Side-chain swaps in a nanobody designed against a nucleoside diphosphate kinase regulator

The target is the nucleoside diphosphate kinase regulator from Massilia.

Target sequence: MTHKLPRIFVSSTDFERLMARLRALPIADADRLQGLADELDRADVRDCRAMPADVVMMGSTVTFAIGTGADLTLTLVYPDEMDGQADRISVFAPVGSALLGLPVGARIEWPRPDGLTQLITIKQVS

Starting nanobody and first template, numbered sequentially along the chain: QVQLVESGGGLVQAGGSLRLSCAASGRTSSISQIGWFRQAPGKEREIVGAINLGLDRPYYADSVRGRVTISRDYAQNTVYLQMNSLKPEDTAVYYCAADTRDSYEGLYSPEDYDYWGQGTQVTVSS

Predicted complex (target, then binder):
């Protein structure tokens, strides 16, 4: 079964803004981000007021760890908001795409270079 | 197996700019971080900056902060080092290096990188 993964939650505002940016991409970038586009196509899209409180949204500050690494605290932003600030991660960066729409406590399978798997763990969203 | 090839070095007058390229080939999906190092005659190899590929976040050494920018081209598996306002003390052989061990902490020492390019000479005349 190819659809056992839970759907992500995305506000209607974030959904429309993300889709607009994805549609504007050059072909090479669009191919790389097809996974995010697919996740958005099957997302649980809700009005902002109906979004769960502990879910990563655009603009959320997320505390997470990759494998056994130290906690990272970064703010999820659109690519055009990446103006050199150290505390931001683009939703189009590989890890940023993986965080969107998931709740505190979520564990995301993440590939290791050696072919094994590790976990991204979402610890806090604000 | 990862191979790295630097290009873009050359002779430039003080105050000028150069863009160095680091083209990666082989098992490029195993690369977690690309670092740029330089070695001046009679000196030890030192970090210039690095980029974490999963987070799409660059880091810069204090000696070059504000004068260099690291960026990447996803389609061509290439990382760039844009150097501006070059000074004679920037004269060195510049190397790119790859970390394949999934460290998401800053890697500032040459011993932390698994694979190295052959280097490209940058000479800044006064």
């Amino acid at each position: 079964m190819t659809h056992k993964l839970p759907r992500i939650f995305v506000s209607s505002t974030d959904f429309e803004r993300l889709m607009a940016r994805l549609r504007a991409l050059p072909i090479a970038d669009a191919d790389r981000l097809q996974g995010l586009a697919d996740e958005l196509d099957r997302a649980d899209v809700r009005d902002c007021r109906a979004m769960p409180a502990d879910v990563v949204m655009m603009g959320s500050t997320v505390t997470f760890a990759i494998g056994t690494g130290a906690d990272l605290t970064l703010t999820l932003v659109y690519p055009d908001e990446m103006d050199g600030q150290a505390d931001r991660i683009s939703v189009f960066a590989p890890v940023g795409s993986a965080l969107l729409g998931l709740p505190v406590g979520a564990r995301i399978e993440w590939p290791r270079p050696d072919g094994l798997t590790q976990l991204i763990t979402i610890k806090q969203v604000s | 197996q990862v191979q790295l090839v630097e290009s873009g070095g050359g002779l430039v007058q003080a105050g000028g700019s150069l863009r160095l390229s680091c083209a990666a080939s082989g098992r490029t999906s195993s690369i977690s971080q690309i670092g740029w190092f330089r070695q001046a005659p009679g000196k030890e190899r030192e970090i210039v900056g690095a980029i974490n590929l999963g987070l799409d976040r660059p880091y810069y050494a204090d000696s070059v902060r504000g004068r260099v920018t690291i960026s990447r081209d996803y389609a061509q598996n290439t990382v760039y080092l844009q150097m501006n306002s070059l000074k004679p003390e920037d004269t060195a052989v510049y190397y790119c290096a790859a970390d394949t061990r999934d460290s998401y902490e800053g890697l500032y020492s040459p011993e932390d990188y698994d694979y190295w390019g052959q280097g490209t000479q940058v000479t800044v005349s006064s």

All structures and outcomes are computed rather than measured, with each swap's effect inferred from a predicted model of the interface.

(1) The first candidate combines G54F and L55I in CDR2. In the template, G54 makes a backbone-to-backbone hydrogen bond with target V95, while L55 rests against target F64, L72 and V95. Given these swaps, the model expects diminished binding, and the template stays. No reliable pose emerges. A bulky ring beside a β-branched isoleucine may distort this stretch of loop, but the two effects cannot be separated.

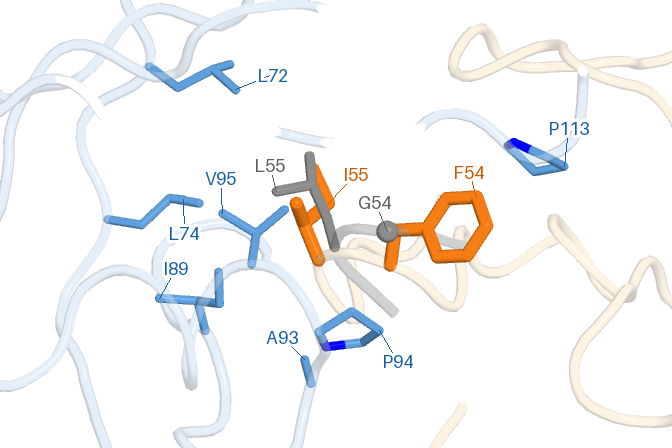
G54F and L55I near target L72, L74, V95 and P113, with old side chains in gray, new ones in orange and target residues in blue. Here and below, any dashes link polar atoms that lie close in one sampled model; only those that persist from model to model count as bonds in the text.

(2) L55Y and D102Y put tyrosines into CDR2 and CDR3. They replace the leucine on the target's hydrophobic patch and an aspartate that hydrogen-bonds to target Q118. In this variant, the predicted interaction with the target is greatly weakened, and neither swap is kept. The model cannot place the binder with confidence. Tyrosine may be too large for the leucine's site, and losing the aspartate's polar contact could add to the cost.

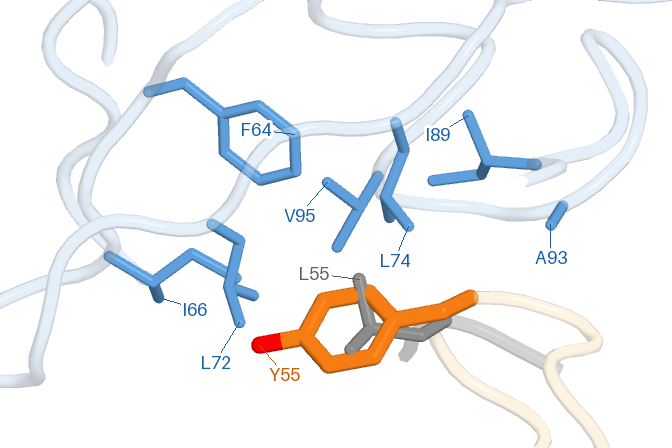
L55Y among target F64, I66, L72, L74 and V95.

(3) L55I is paired with D102G, again altering the residues that meet the target's hydrophobic patch and its Q118. The binder's modelled hold on the target is weaker, so the template is unchanged. The pose is too uncertain to assign new contacts. Isoleucine is hydrophobic like leucine but branches closer to the backbone, and glycine has no side chain to offer Q118, so either could be responsible.

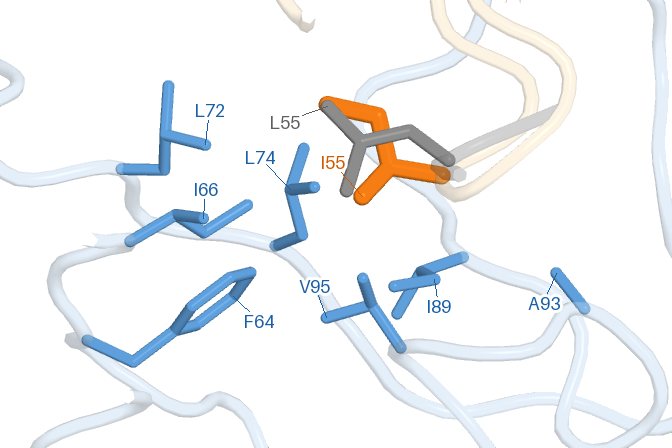
L55I beside target F64, L72, I89 and V95.

(4) E105L replaces a CDR3 glutamate that only grazes target A70. This candidate is predicted to be looser than the template and is dropped. It has no dependable pose, and so marginal an original contact does not explain the loss. One possibility is that this position at the edge of the interface suits a hydrated, charged group better than a hydrophobic one.

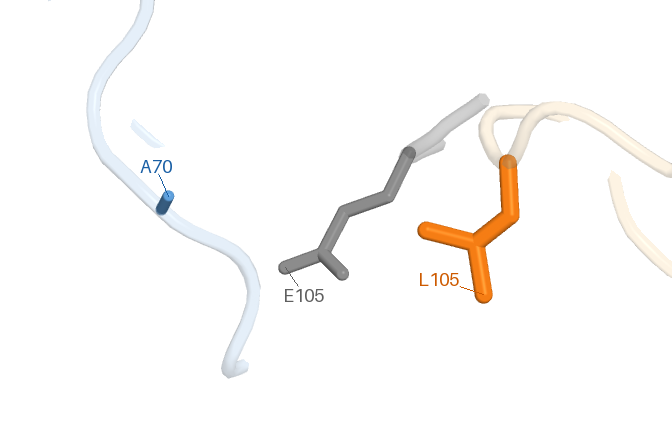
E105L next to target A70.

(5) D56G removes a CDR2 side chain that lies against target A93. Given this single swap, the model expects sharply diminished binding, and the aspartate stays. The binder no longer settles into a clear position. Glycine both gives up the contact and loosens the backbone, which may unsettle the neighboring residues that reach the target's hydrophobic patch.

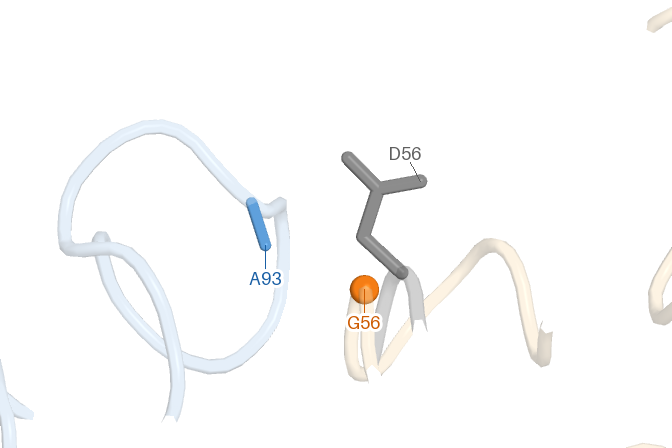
D56G next to target A93.

(6) L55Y is combined with R57N. In the template, L55 touches target F64, L72 and V95, while R57 leans on target L74 and hydrogen-bonds to the backbone of target A86. The computed interaction is weakened, and both swaps are discarded. No trustworthy pose is available. Both candidates carrying Y55 lose ground, which fits crowding at that site, although each includes a second change.

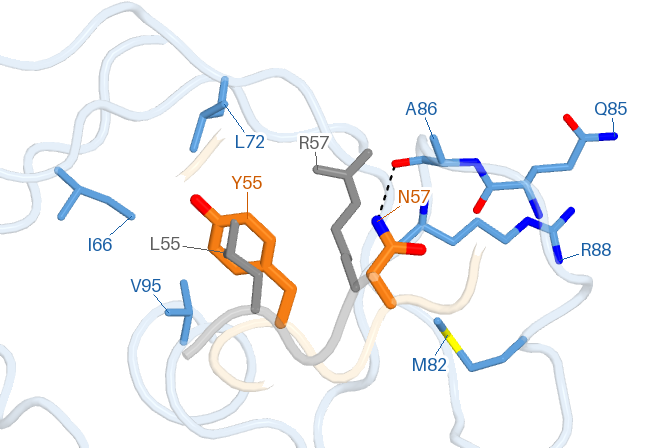
L55Y and R57N with target L72, Q85, A86 and V95.

(7) D56E lengthens the acidic residue that contacts target A93, and T100N alters a CDR3 residue that brushes target P113. The binder's predicted hold is essentially unchanged, so the template is retained. E56 reaches target P94 as well as A93, while N100 remains at the fringe of P113. Set against the glycine result, this suggests that position 56 benefits from a side chain and accepts either acid.

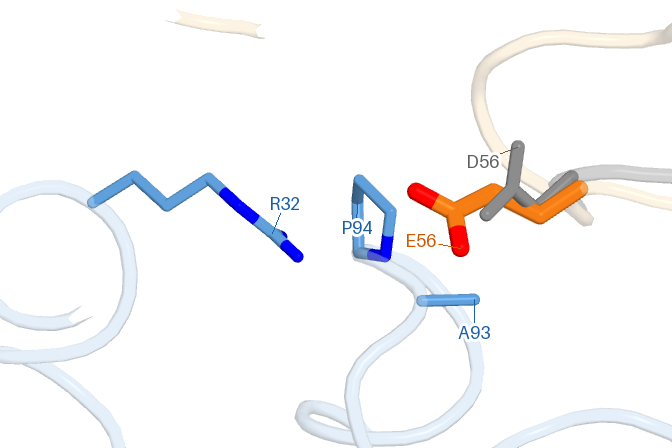
D56E near target R32, A93 and P94.

(8) G54Y is paired with D56E. The glycine contributes only its backbone hydrogen bond to target V95, and the aspartate touches target A93. This candidate is predicted to be tighter than the template and replaces it, carrying both swaps forward. Y54 keeps the backbone bond and lies against target W110 and P113, while E56 covers target A93 and P94. In CDR3, Y104 gains packing and a hydrogen bond with target Q118. The broader contact surface plausibly explains the gain. E56 brings no evident benefit in candidate 7, which hints at Y54, but neither swap is tested alone.

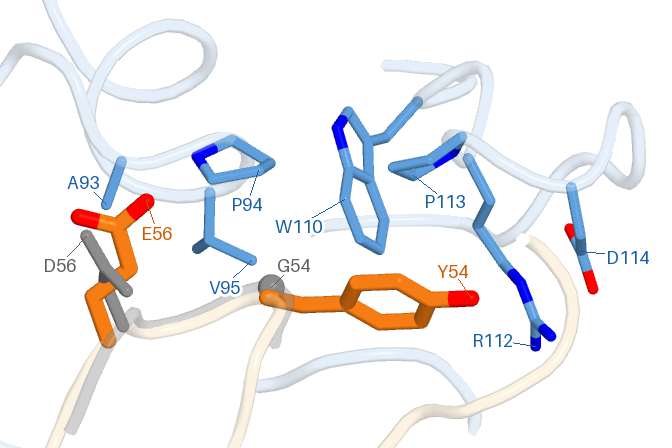
G54Y and D56E with target A93, P94, V95, W110 and P113.

(9) R57V shortens the CDR2 arginine that contacts target L74 and bonds to the backbone of target A86. Given R57V, the model expects improved binding, and this candidate becomes the template. The hydrogen bond disappears, but valine nestles against target L74, A86 and I89. A compact hydrophobic side chain probably suits this nonpolar cluster better than a long, flexible one whose charge must be partly stripped of water.

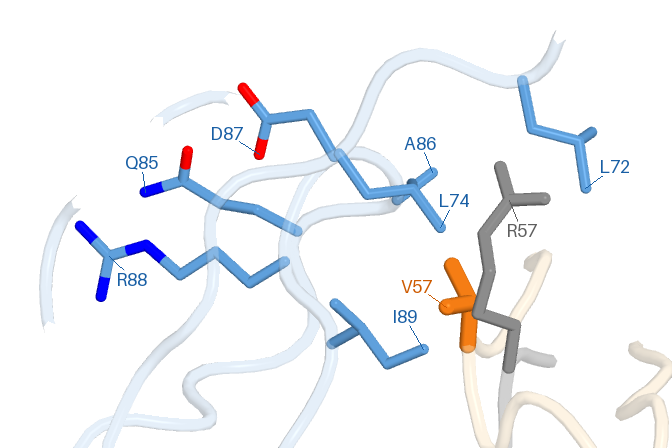
R57V among target L72, L74, A86 and I89.

(10) R101G removes a CDR3 arginine that has no persistent contact with the target. In this variant, the modelled interaction is preserved, and the template keeps R101. G101 skims target R112, binder Y104 gains a hydrogen bond to that same arginine, and binder S29 loses its packing against target D114. The side chain at 101 appears dispensable, and the surrounding shifts may be minor or may cancel.

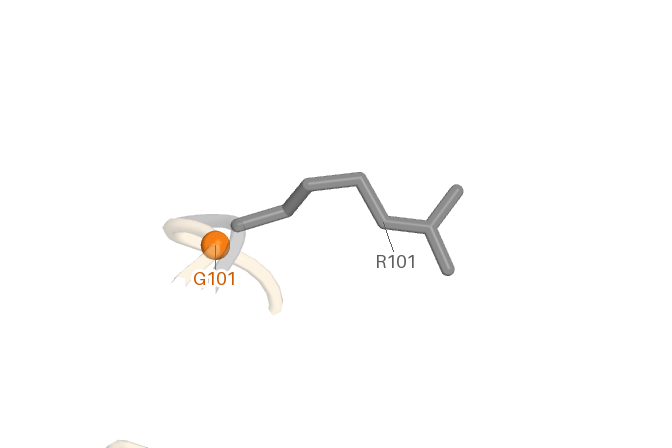
R101G, with no target residue near enough to be drawn.

(11) S29G joins R101G, removing a CDR1 serine that sits against target D114 along with the unengaged arginine. The binder's computed hold is about the same, and neither swap is adopted. G29 only grazes target P113 and D114, and G101 does likewise with target R112. Binder D102 is no longer close to the like-charged target D114. That relief could offset the reduced packing, or both effects may simply be small.

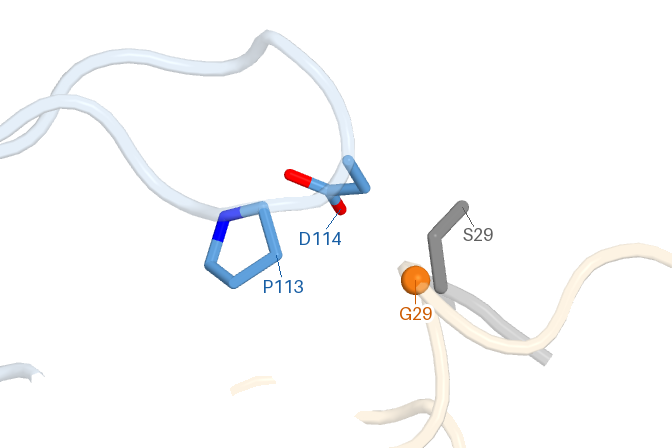
S29G beside target P113 and D114.

(12) S29G is next combined with N52F. S29 touches target D114, whereas N52 in CDR2 makes no lasting target contact. This candidate is predicted to be looser than the template and is set aside. F52 also fails to engage the target, and G29 only brushes D114. Binder Y104 loses packing against target W110 and Q118, although framework Y74 gains target P94 and binder D102 no longer sits near D114. Since candidate 11 tolerates S29G, an indirect disturbance of the loops by the bulky F52 is plausible, though unproven.

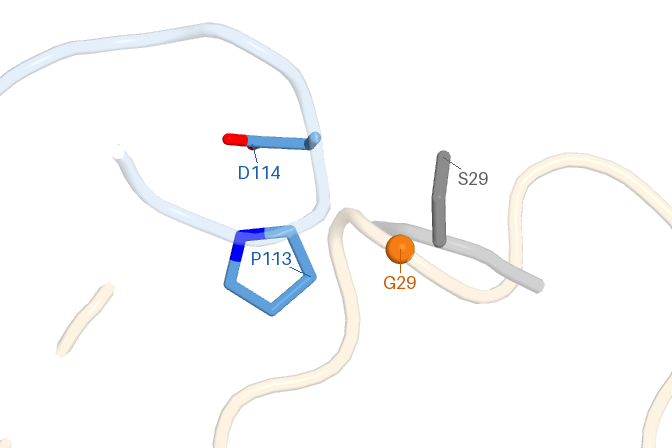
S29G, from the pairing with N52F, near target P113 and D114.

(13) S29G is paired with T100V, changing the serine next to target D114 and a threonine that has no consistent target contact in this template. Given these swaps, the model expects essentially unaltered binding, and the template stands. G29 lightly touches target P113 and D114, and V100 remains unengaged. Neither original hydroxyl group seems to matter much.

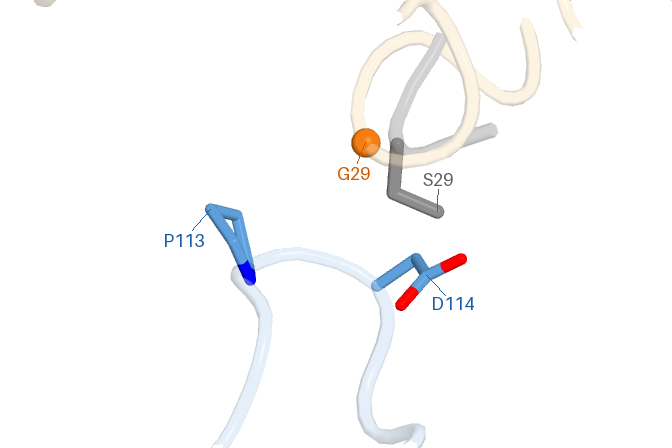
S29G, from the pairing with T100V, near target P113 and D114.

(14) P58T and R101G replace a CDR2 proline that rests on target G84 and the CDR3 arginine that lacks a steady partner. The predicted interaction is preserved, with no change of template. T58 makes only glancing contact with target G84 and A86, as G101 does with target R112. Binder V57 loses target I89, while binder D102 loses its unfavorable proximity to target D114. A packing loss and an electrostatic gain may balance here.

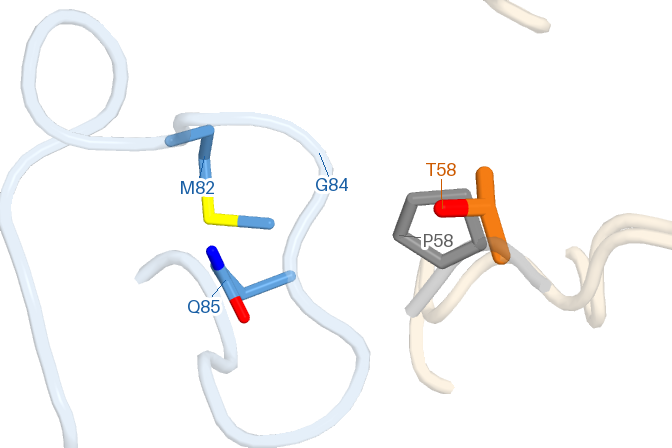
P58T, from the pairing with R101G, near target M82, G84 and Q85.

(15) P58T is made alone, isolating the proline that contacts target G84. The binder's modelled hold is weaker, so P58 stays. T58 skims target G84, Q85 and A86, and binder V57 again loses target I89. The rigid proline probably helps hold V57 against its hydrophobic partners. The contrast with candidate 14 suggests that R101G can compensate, perhaps by easing the repulsion between binder D102 and target D114, even though it gives no gain by itself.

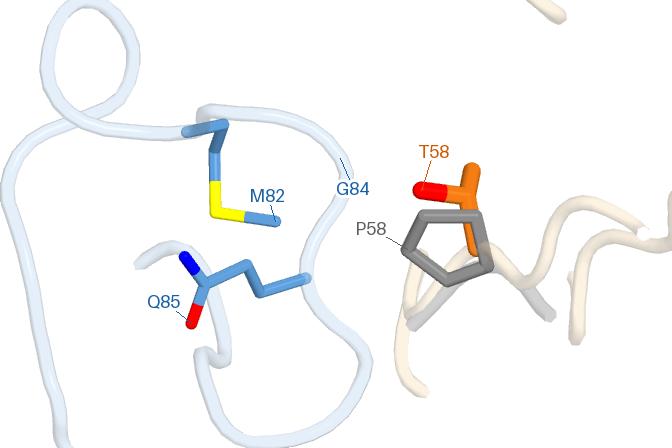
P58T beside target M82, G84 and Q85.

(16) Y54Q replaces a tyrosine that, in this template, lies against target W110, R112 and P113, hydrogen-bonds to R112 and shares a backbone bond with target V95. The candidate is predicted to be about as tight as the template, which keeps Y54. Q54 retains the backbone bond and leans on target P94 instead. Binder S29 loses its packing with target D114, and binder Y104 loses target W110 and its hydrogen bond to target Q118. These losses do not account for the level outcome, which suggests that an aromatic ring is not required at 54.

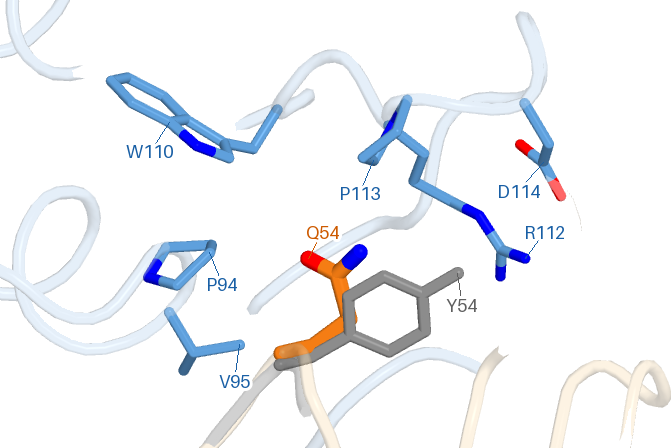
Y54Q with target P94, V95, W110, R112 and P113.

(17) Y54R and L55P change the tyrosine at target W110, R112 and P113 and the leucine that now touches target L72 and V95. Given this pair, the model expects greatly diminished binding, and the template is kept. No credible pose results. Proline may bend the backbone next to the bond with target V95 while sacrificing the leucine's packing, and arginine may be repelled by target R112. Their separate contributions are unknown.

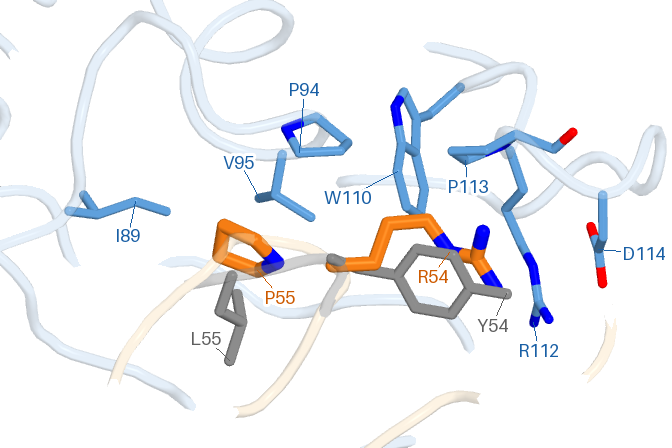
Y54R and L55P laid onto the template's pose, near target P94, V95, W110 and R112.

The best design overall is candidate 9, which carries G54Y, D56E and R57V. It is predicted to bind far better than the starting nanobody, with moderate confidence in the modelled interface.

Final sequence: QVQLVESGGGLVQAGGSLRLSCAASGRTSSISQIGWFRQAPGKEREIVGAINLYLEVPYYADSVRGRVTISRDYAQNTVYLQMNSLKPEDTAVYYCAADTRDSYEGLYSPEDYDYWGQGTQVTVSS

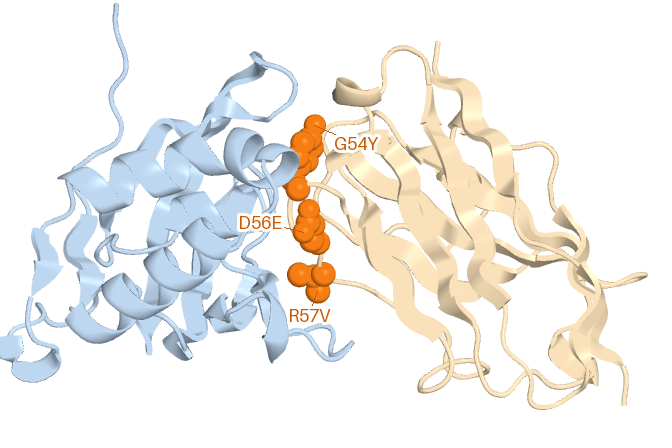
The whole final complex, with the target in pale blue, the binder in pale orange and the side chains changed by G54Y, D56E and R57V as orange spheres.

Against this target, the predictions favor an interface carried by binder CDR2 positions 54 to 58. Position 54 supplies a backbone hydrogen bond to target V95, with either tyrosine or glutamine adding side-chain packing. Leucine is favored at 55, against target L72 and V95: every candidate that replaces it fares worse, although none changes it alone. Position 56 suits an acidic side chain reaching target A93. At 57, a small hydrophobic valine is preferred to arginine against target L74, A86 and I89, apparently supported by proline at 58.

Around this core, binder Y104 meets target I66, W110 and Q118, and binder D102 forms a salt bridge with target R112 despite the nearby target D114. Framework Y60 and Y74 lie against target G84 and R32 respectively, though the importance of these three tyrosines is untested. Binder positions 29, 100 and 101 appear tolerant but offer no gain. The predictions argue against glycine at 56, leucine at 105 and threonine alone at 58. On the less direct evidence of paired swaps, they also disfavor phenylalanine at 52 and isoleucine, tyrosine or proline at 55.